Q: An arginine on one strand of the target pairs with two acidic binder side chains in the starting model. The target is cell shape determination protein CcmA, from the Bacteroidota/Chlorobiota group, and the binder is a nanobody.

Target: MSIITAGTICEGKLRSPGSIRIEGRIVGEIVAAQTVSIGSSGEVEGNVSAKTVTVGGKVSGGVLAQEKLVFESKAVVRGDVRAAKLVIDEGALFDGKCIMSDSKGMPSQIGSEVKPDLRRPDQK

Starting binder: DVQLQESGGGLVQAGGSLRLSCAASGSSSPIYEMGWWRQAPGKEREFVARIGFFEPPKLADSVKGRFTISIDSAENTLALQMNRLKPEDTAVYYCFAEGMGDYWGQGTQVTVSS

The predicted pose of the binder on its target:
């Protein structure tokens, strides 16, 4: 478990083979093999990747949660997200696109599901 | 513990086309970006294309308009469509993925003859 305490400002890329708890401010990239938990005082400007992501604070950027993404009641998320399961508590604010994935296979988790809304053969 | 396997390389005449594929297997660790790099004999490995969840696809200037990177959801592979190939595109092409670490395939040879 890695903990970024309130008042800490970190710029860069964080990679952890376990879980990360964020109560401070991160500008950059966060990657955890297990869980990223952003507390109510936590702020992230950038991208978050993990099996499970729980947002209690602010995220400006993208979130990739392989299994589960939770927006707690005070969460503010601006950006695009992908998850196999999404839980949004009452009070959370979300401005972006959500792509639901039930595939655990790579590369499909990464990319082409951001394609246009239209499914007509003559599009694109 | 991600393993990448490229396919689709070979010999082709200038002006021709090839489609490279890359399959990923192994660990369930998060992967958020994949792409292609290439290395010609006697030269440094160079970026070709990338695709990821967080950013739009990007191609190197030398291949824009000729190459297309995509995810093939039917085969669950990363693809590189290479059109109007030139002799200078001759190289070993490596699949690349980024997540908890940097992962590389073994490479596939592409040879473009005049």
């Amino acid at each position: 478990m890695s903990i970024i305490t309130a008042g800490t400002i970190c710029e860069g890329k964080l990679r952890s083979p376990g879980s990360i708890r964020i109560e401070g401010r991160i500008v950059g990239e966060i990657v955890a093999a297990q869980t990223v938990s952003i507390g109510s005082s936590g702020e992230v400007e950038g991208n978050v990747s993990a099996k499970t992501v729980t947002v209690g604070g602010k995220v400006s950027g993208g979130v990739l949660a392989q299994e589960k993404l939770v927006f707690e009641s005070k969460a503010v998320v601006r950006g695009d997200v992908r998850a196999a399961k999404l839980v949004i508590d009452e009070g959370a604010l979300f401005d972006g696109k959500c792509i639901m994935s039930d595939s655990k296979g790579m590369p499909s988790q990464i990319g082409s599901e951001v394609k246009p809304d239209l499914r007509r053969p003559d599009q694109k | 513990d991600v393993q990448l396997q490229e396919s689709g390389g070979g010999l082709v005449q200038a002006g021709g086309s090839l489609r490279l594929s890359c399959a990923a297997s192994g660990s369930s660790s998060p992967i958020y970006e994949m792409g292609w790099w290439r290395q010609a004999p006697g030269k440094e490995r160079e970026f070709v294309a990338r695709i990821g969840f967080f950013e739009p696809p990007k191609l190197a200037d030398s291949v824009k308009g000729r190459f297309t990177i995509s995810i093939d959801s039917a085969e669950n592979t990363l693809a590189l469509q290479m059109n109007r190939l030139k002799p200078e595109d001759t190289a070993v092409y490596y699949c690349f993925a980024e997540g908890m670490g940097d992962y590389w395939g073994q490479g596939t040879q592409v040879t473009v003859s005049s």

How should I read your answers?

A: All structures and binding effects here are computed, not measured, and may be mistaken. Numbering is sequential along each chain, with no antibody scheme. Mutated residues are the binder's, and their contact partners are the target's.

Q: In CDR1, S28 makes a backbone hydrogen bond to Q66, P30 rests against S49, A50 and Q66, and I31 meets M106. Does S28->L + P30->Y + I31->F strengthen, weaken or preserve binding?

A: Weakens, by this estimate. No reliable binding geometry emerges; the larger side chains may crowd this loop.

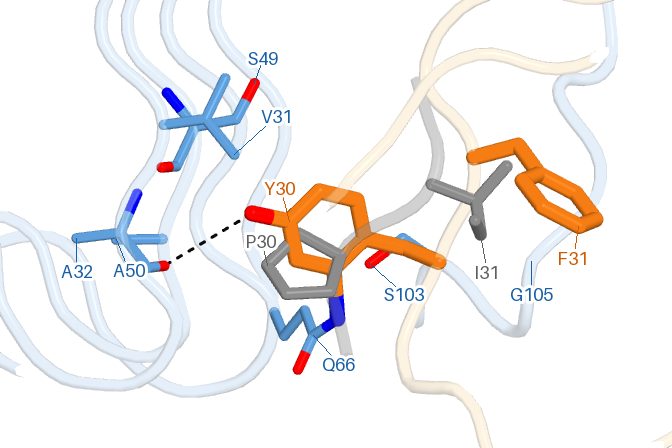
P30->Y + I31->F near target S49, A50 and Q66, with old side chains gray, new ones orange and target residues blue. Dashes in these pictures mark polar contacts in a single prediction; the discussion ignores those that don't recur across predictions.

Q: F54 in CDR2 lies against N47, G62, V63 and L64, and D102 in CDR3 pairs with R15. Characterise P30->H + F54->V + D102->E.

A: Very unfavourable: predicted binding suffers badly. The binder's placement becomes uncertain, and no single mutation can be blamed.

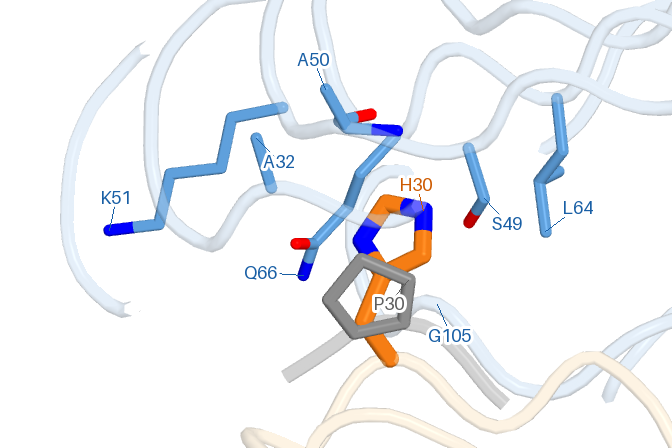
P30->H near target S49, A50 and Q66.

Q: E55 in CDR2 has no steady partner, while M100 in CDR3 touches R15, S16 and V31 through A33. Good or bad: E55->Y + M100->V?

A: Very good, as modelled, and this becomes the parent sequence. Y55 hydrogen-bonds to N47 and meets V114 and K115, while V100 keeps only A33. The binder shifts, its E33 reaching K115 and its G52 bonding to Q109. The shorter valine may allow better seating, though neither mutation is isolated.

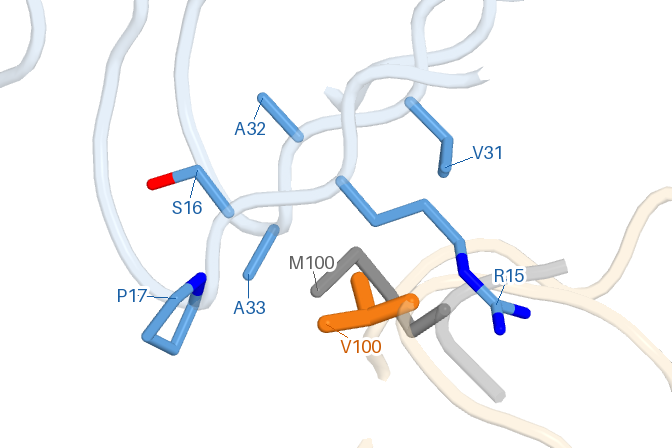
M100->V near target R15, V31 and A33.

Q: R50 in CDR2 only grazes K115 and R119; P30 now also meets A33, and F54 meets I110. Suppose P30->K + R50->K + F54->W were introduced?

A: Predicted binding would weaken sharply, with no dependable placement. Tryptophan may fit the phenylalanine's site poorly, or the lysines may be responsible.

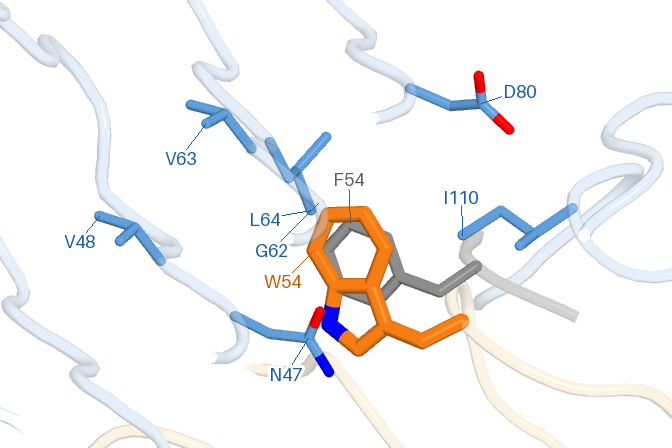
F54->W near target N47, G62, V63 and L64.

Q: S28 now bonds to K51 and Q66, and Y55 to N47. Is S28->D + P30->V + Y55->G worth synthesizing for tighter binding?

A: Probably not; predicted binding looks unchanged. As the binder shifts, D28 forms a salt bridge with K51, V30 covers much of proline's patch, and G55 loses the tyrosine's contacts. Gains and losses may cancel.

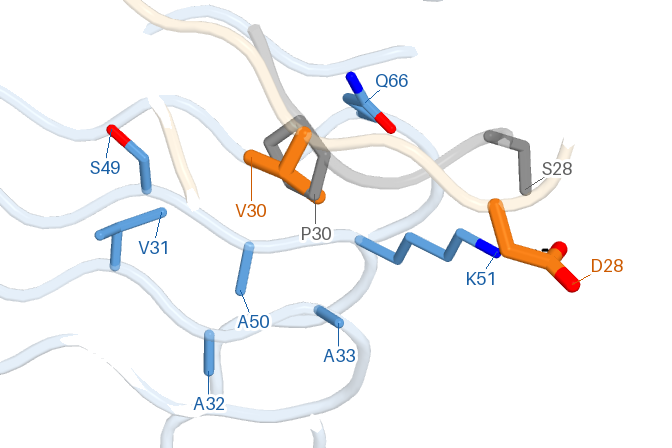
S28->D + P30->V near target A33, A50 and K51.

Q: M34 in CDR1 touches M106 and P107. What is your estimate for M34->V + Y55->E, which also removes that tyrosine?

A: Binding is preserved, by this estimate, and the parent sequence stays. V34 keeps both partners, and E55 makes a backbone hydrogen bond to Q109. Tyrosine seems dispensable, hinting that M100->V matters more in the earlier gain.

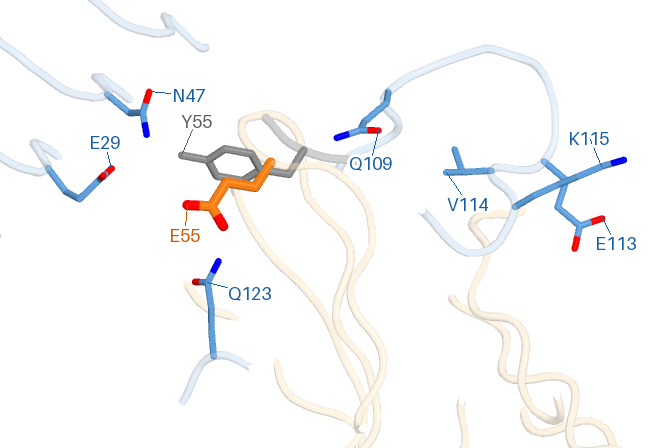
Y55->E near target N47, Q109 and K115.

Q: F96 in CDR3 has no steady contact, whereas F54 covers the patch around V63. Characterise F54->I + F96->P.

A: Strongly unfavourable in the prediction, with no trustworthy complex. Isoleucine lacks the flat ring, and proline could distort the binder's own backbone.

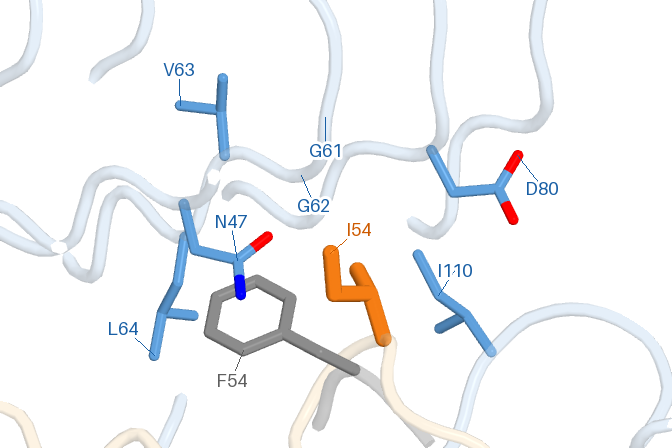
F54->I near target G62, V63 and L64.

Q: I31 brushes L64 and P107. In CDR2, F53 contacts L64, R82 and the loop around P107, while P56 meets Q109 and E113. Good or bad: I31->L + F53->Y + P56->K?

A: Neither, as predicted, so none is kept. L31 remains peripheral, and Y53 retains L64, R82 and P107 but loses backbone bonds to I110 and G111. A backbone bond from K56 to E113 may compensate.

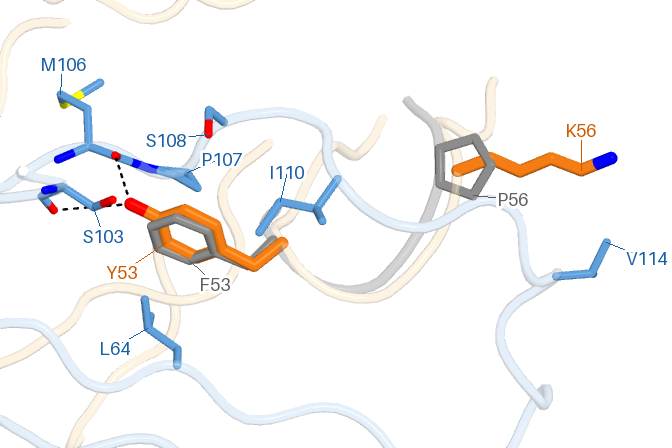
F53->Y + P56->K near target L64, P107 and I110.

Q: Y32 in CDR1 leans on V31, and G101 in CDR3 skims R15. What would Y32->D + G101->L do?

A: Predicted binding would fall steeply. D32 gains a salt bridge with K13 but sits near negatively charged E29, while L101 adds little. Repulsion and lost hydrophobic cover of V31 plausibly outweigh the bridge.

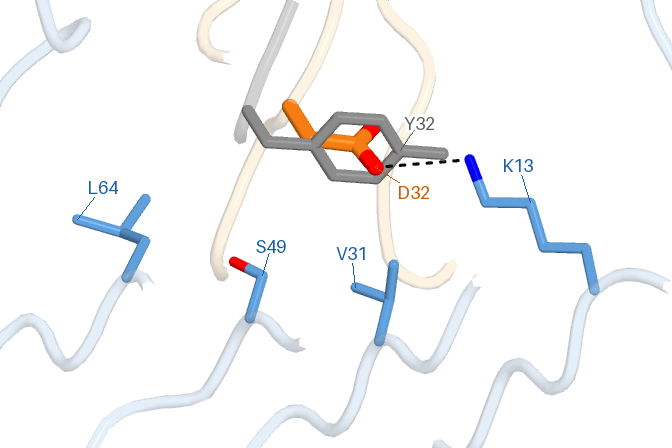
Y32->D near target K13 and V31.

Q: M34 and F53 both meet P107, and G101 hardly reaches R15. Is M34->V + F53->Y + G101->Y worth making?

A: Yes, likely: predicted binding improves, making this the parent sequence. V34 and Y53 keep most contacts, and Y101 grazes R15 and P17. Binder I31, Y55 and N76 gain contacts along the target's G105 to Q109 loop, which may help, but the contacts single out no mutation.

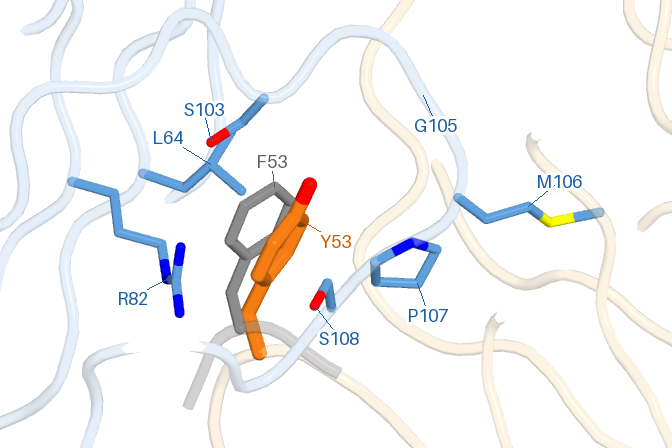
F53->Y near target L64, R82 and P107.

Q: F54 still covers V63, P57 in CDR2 meets Q109, and V100 touches P17 and A33. Does F54->S + P57->R + V100->L strengthen, weaken or preserve binding?

A: Weakens it greatly, by this estimate. The binder docks differently, with L100 on D80 through R82, S54 just reaching A33, and R57 unpartnered. Losing the ring may release the original arrangement.

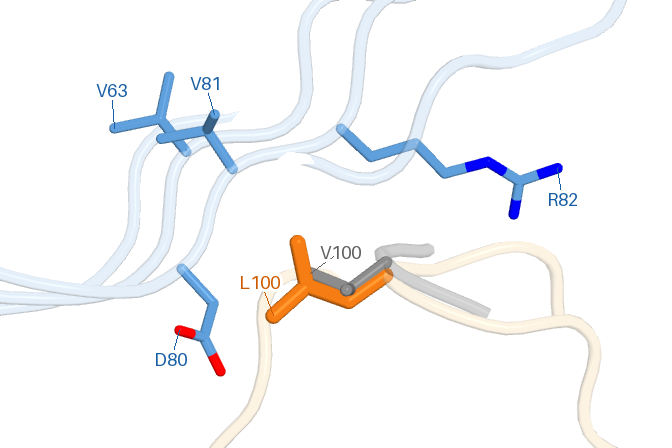
V100->L near target D80, V81 and R82, with the old binder laid onto the new pose.

Q: I51 in CDR2 lightly touches P107, as Y101 does R15 and P17. Characterise I51->G + F54->Y + Y101->R.

A: Very unfavourable: computed binding suffers, and placement is unresolved. The hydroxyl may not fit F54's site, but glycine could also loosen CDR2, and arginine could repel R15.

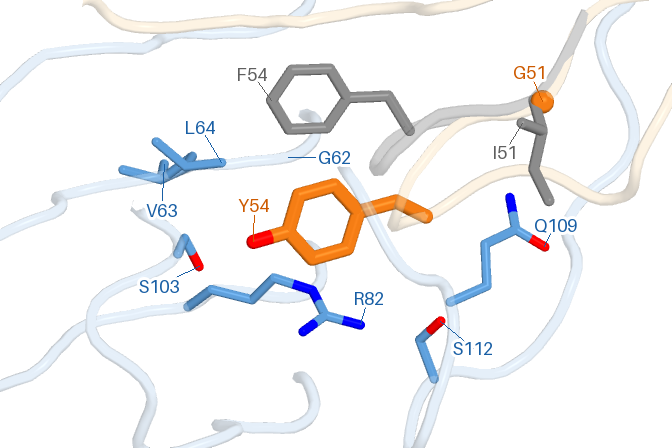
I51->G + F54->Y near target V63, L64 and Q109, with the variant laid onto the earlier pose.

Q: E98 in CDR3 pairs with K13, Y32 covers V31, and V100 meets P17 and A33. Good or bad: Y32->W + E98->Y + V100->L?

A: Very bad, as modelled. The binder sits differently, with W32 near Q66 and both Y98 and L100 at R82. Added bulk and the lost salt bridge may disfavour the original fit.

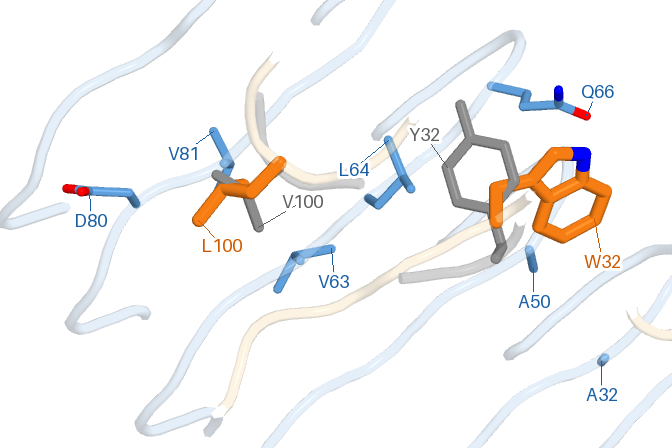
Y32->W + V100->L near target A50, Q66 and D80, with the old binder laid onto the new pose.

Q: Suppose F54->R + E98->Y + D102->W replaced the ring on V63 and the acids facing K13 and R15?

A: Binding would be expected to weaken severely. No convincing complex forms, plausibly because hydrophobic contact and charge pairing disappear together.

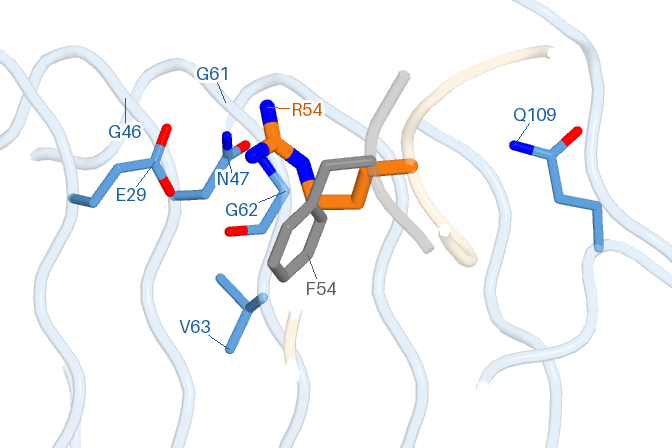
F54->R near target N47, G62 and V63, with the variant laid onto the earlier pose.

Q: S28 and CDR2's G52 make backbone hydrogen bonds to Q66 and Q109 respectively, and Y32 meets V31. Is S28->D + Y32->I + G52->R worth synthesizing?

A: Yes, predicted binding improves, and this becomes the parent sequence. The binder shifts: D28 pairs with K51, R52 pairs with E29, and I32 keeps V31 covered. Complementary charges probably help, though their separate contributions are unknown.

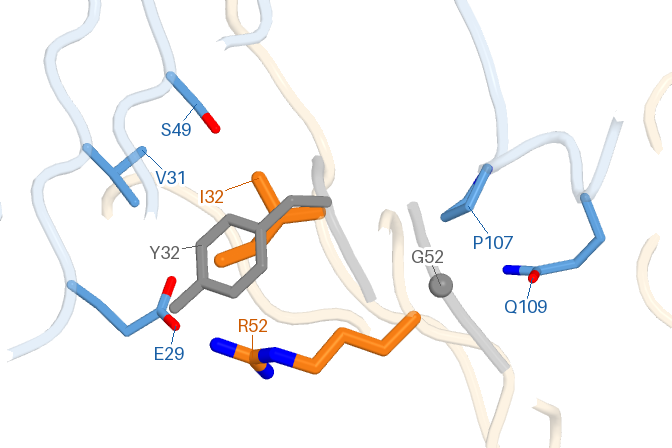
Y32->I + G52->R near target E29 and V31.

Q: F54 now also reaches D80 and R82, Y101 remains peripheral, and D102 pairs with R15. Your estimate for F54->I + Y101->M + D102->N?

A: Much weaker predicted binding, without a settled geometry. Losing both the ring and a salt bridge is a plausible cause.

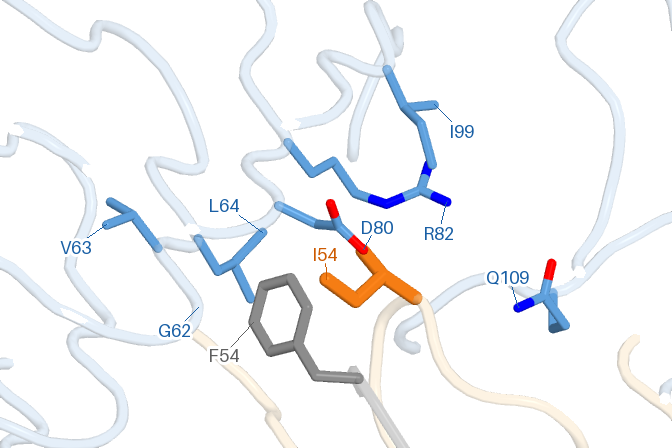
F54->I near target V63, L64, D80 and R82.

Q: Y55 hydrogen-bonds to N47, and G99 in CDR3 makes a backbone bond to R15. Characterise Y55->I + G99->D.

A: Unfavourable: predicted binding suffers. I55 only brushes N47, and D99 grazes V31. Binder V100 picks up a bond to R15, but P30 leaves S49 and A50. Since other replacements of Y55 appear tolerated, losing glycine's flexibility may matter more.

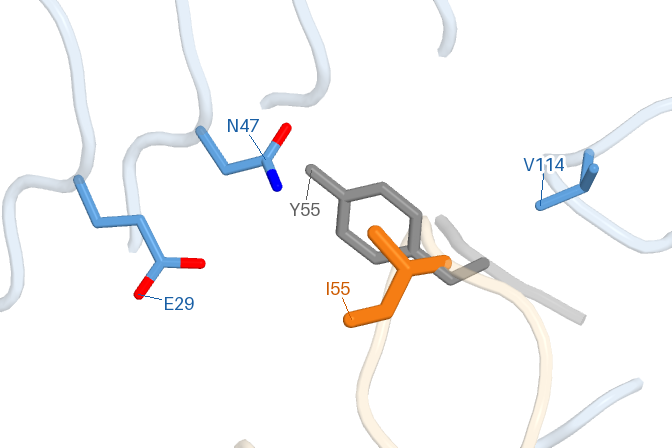
Y55->I near target E29, N47 and V114.

Q: Which design comes out best overall?

A: The one carrying S28->D + Y32->I + M34->V + G52->R + F53->Y + E55->Y + M100->V + G101->Y. It is predicted to bind far better than the start, with a confidently modelled interface.

Its sequence: DVQLQESGGGLVQAGGSLRLSCAASGSDSPIIEVGWWRQAPGKEREFVARIRYFYPPKLADSVKGRFTISIDSAENTLALQMNRLKPEDTAVYYCFAEGVYDYWGQGTQVTVSS

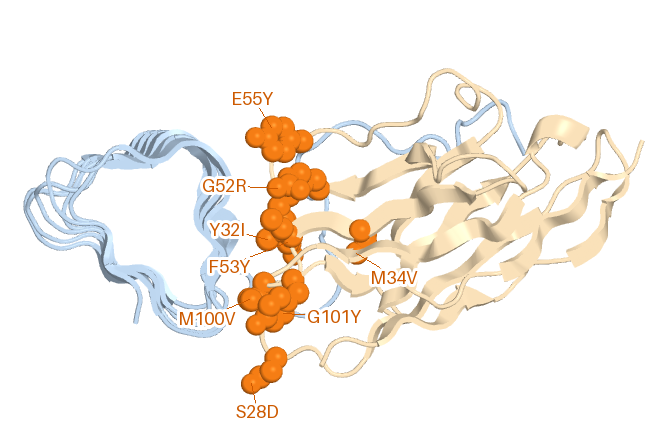
The final complex, with target pale blue, binder pale orange and side chains differing from the start as orange spheres.

Q: What does this target want from a binder?

A: The predictions favour phenylalanine at binder position 54 against target G62 through L64, beside an aromatic 53 on L64, R82 and P107. Every variant replacing F54 fares far worse, although each also carries other mutations.

They also favour compact side chains at binder positions 30 and 100, and hydrophobic ones at 32 for target V31 and at 34 for M106 and P107. Around these, charges match: binder D28 with K51, R52 with E29, E98 with K13 and R15, and D102 with R15.

More tentatively, they discourage bulk at binder position 30, an acid at 32, replacing G99, and stripping CDR3 of its negative charges.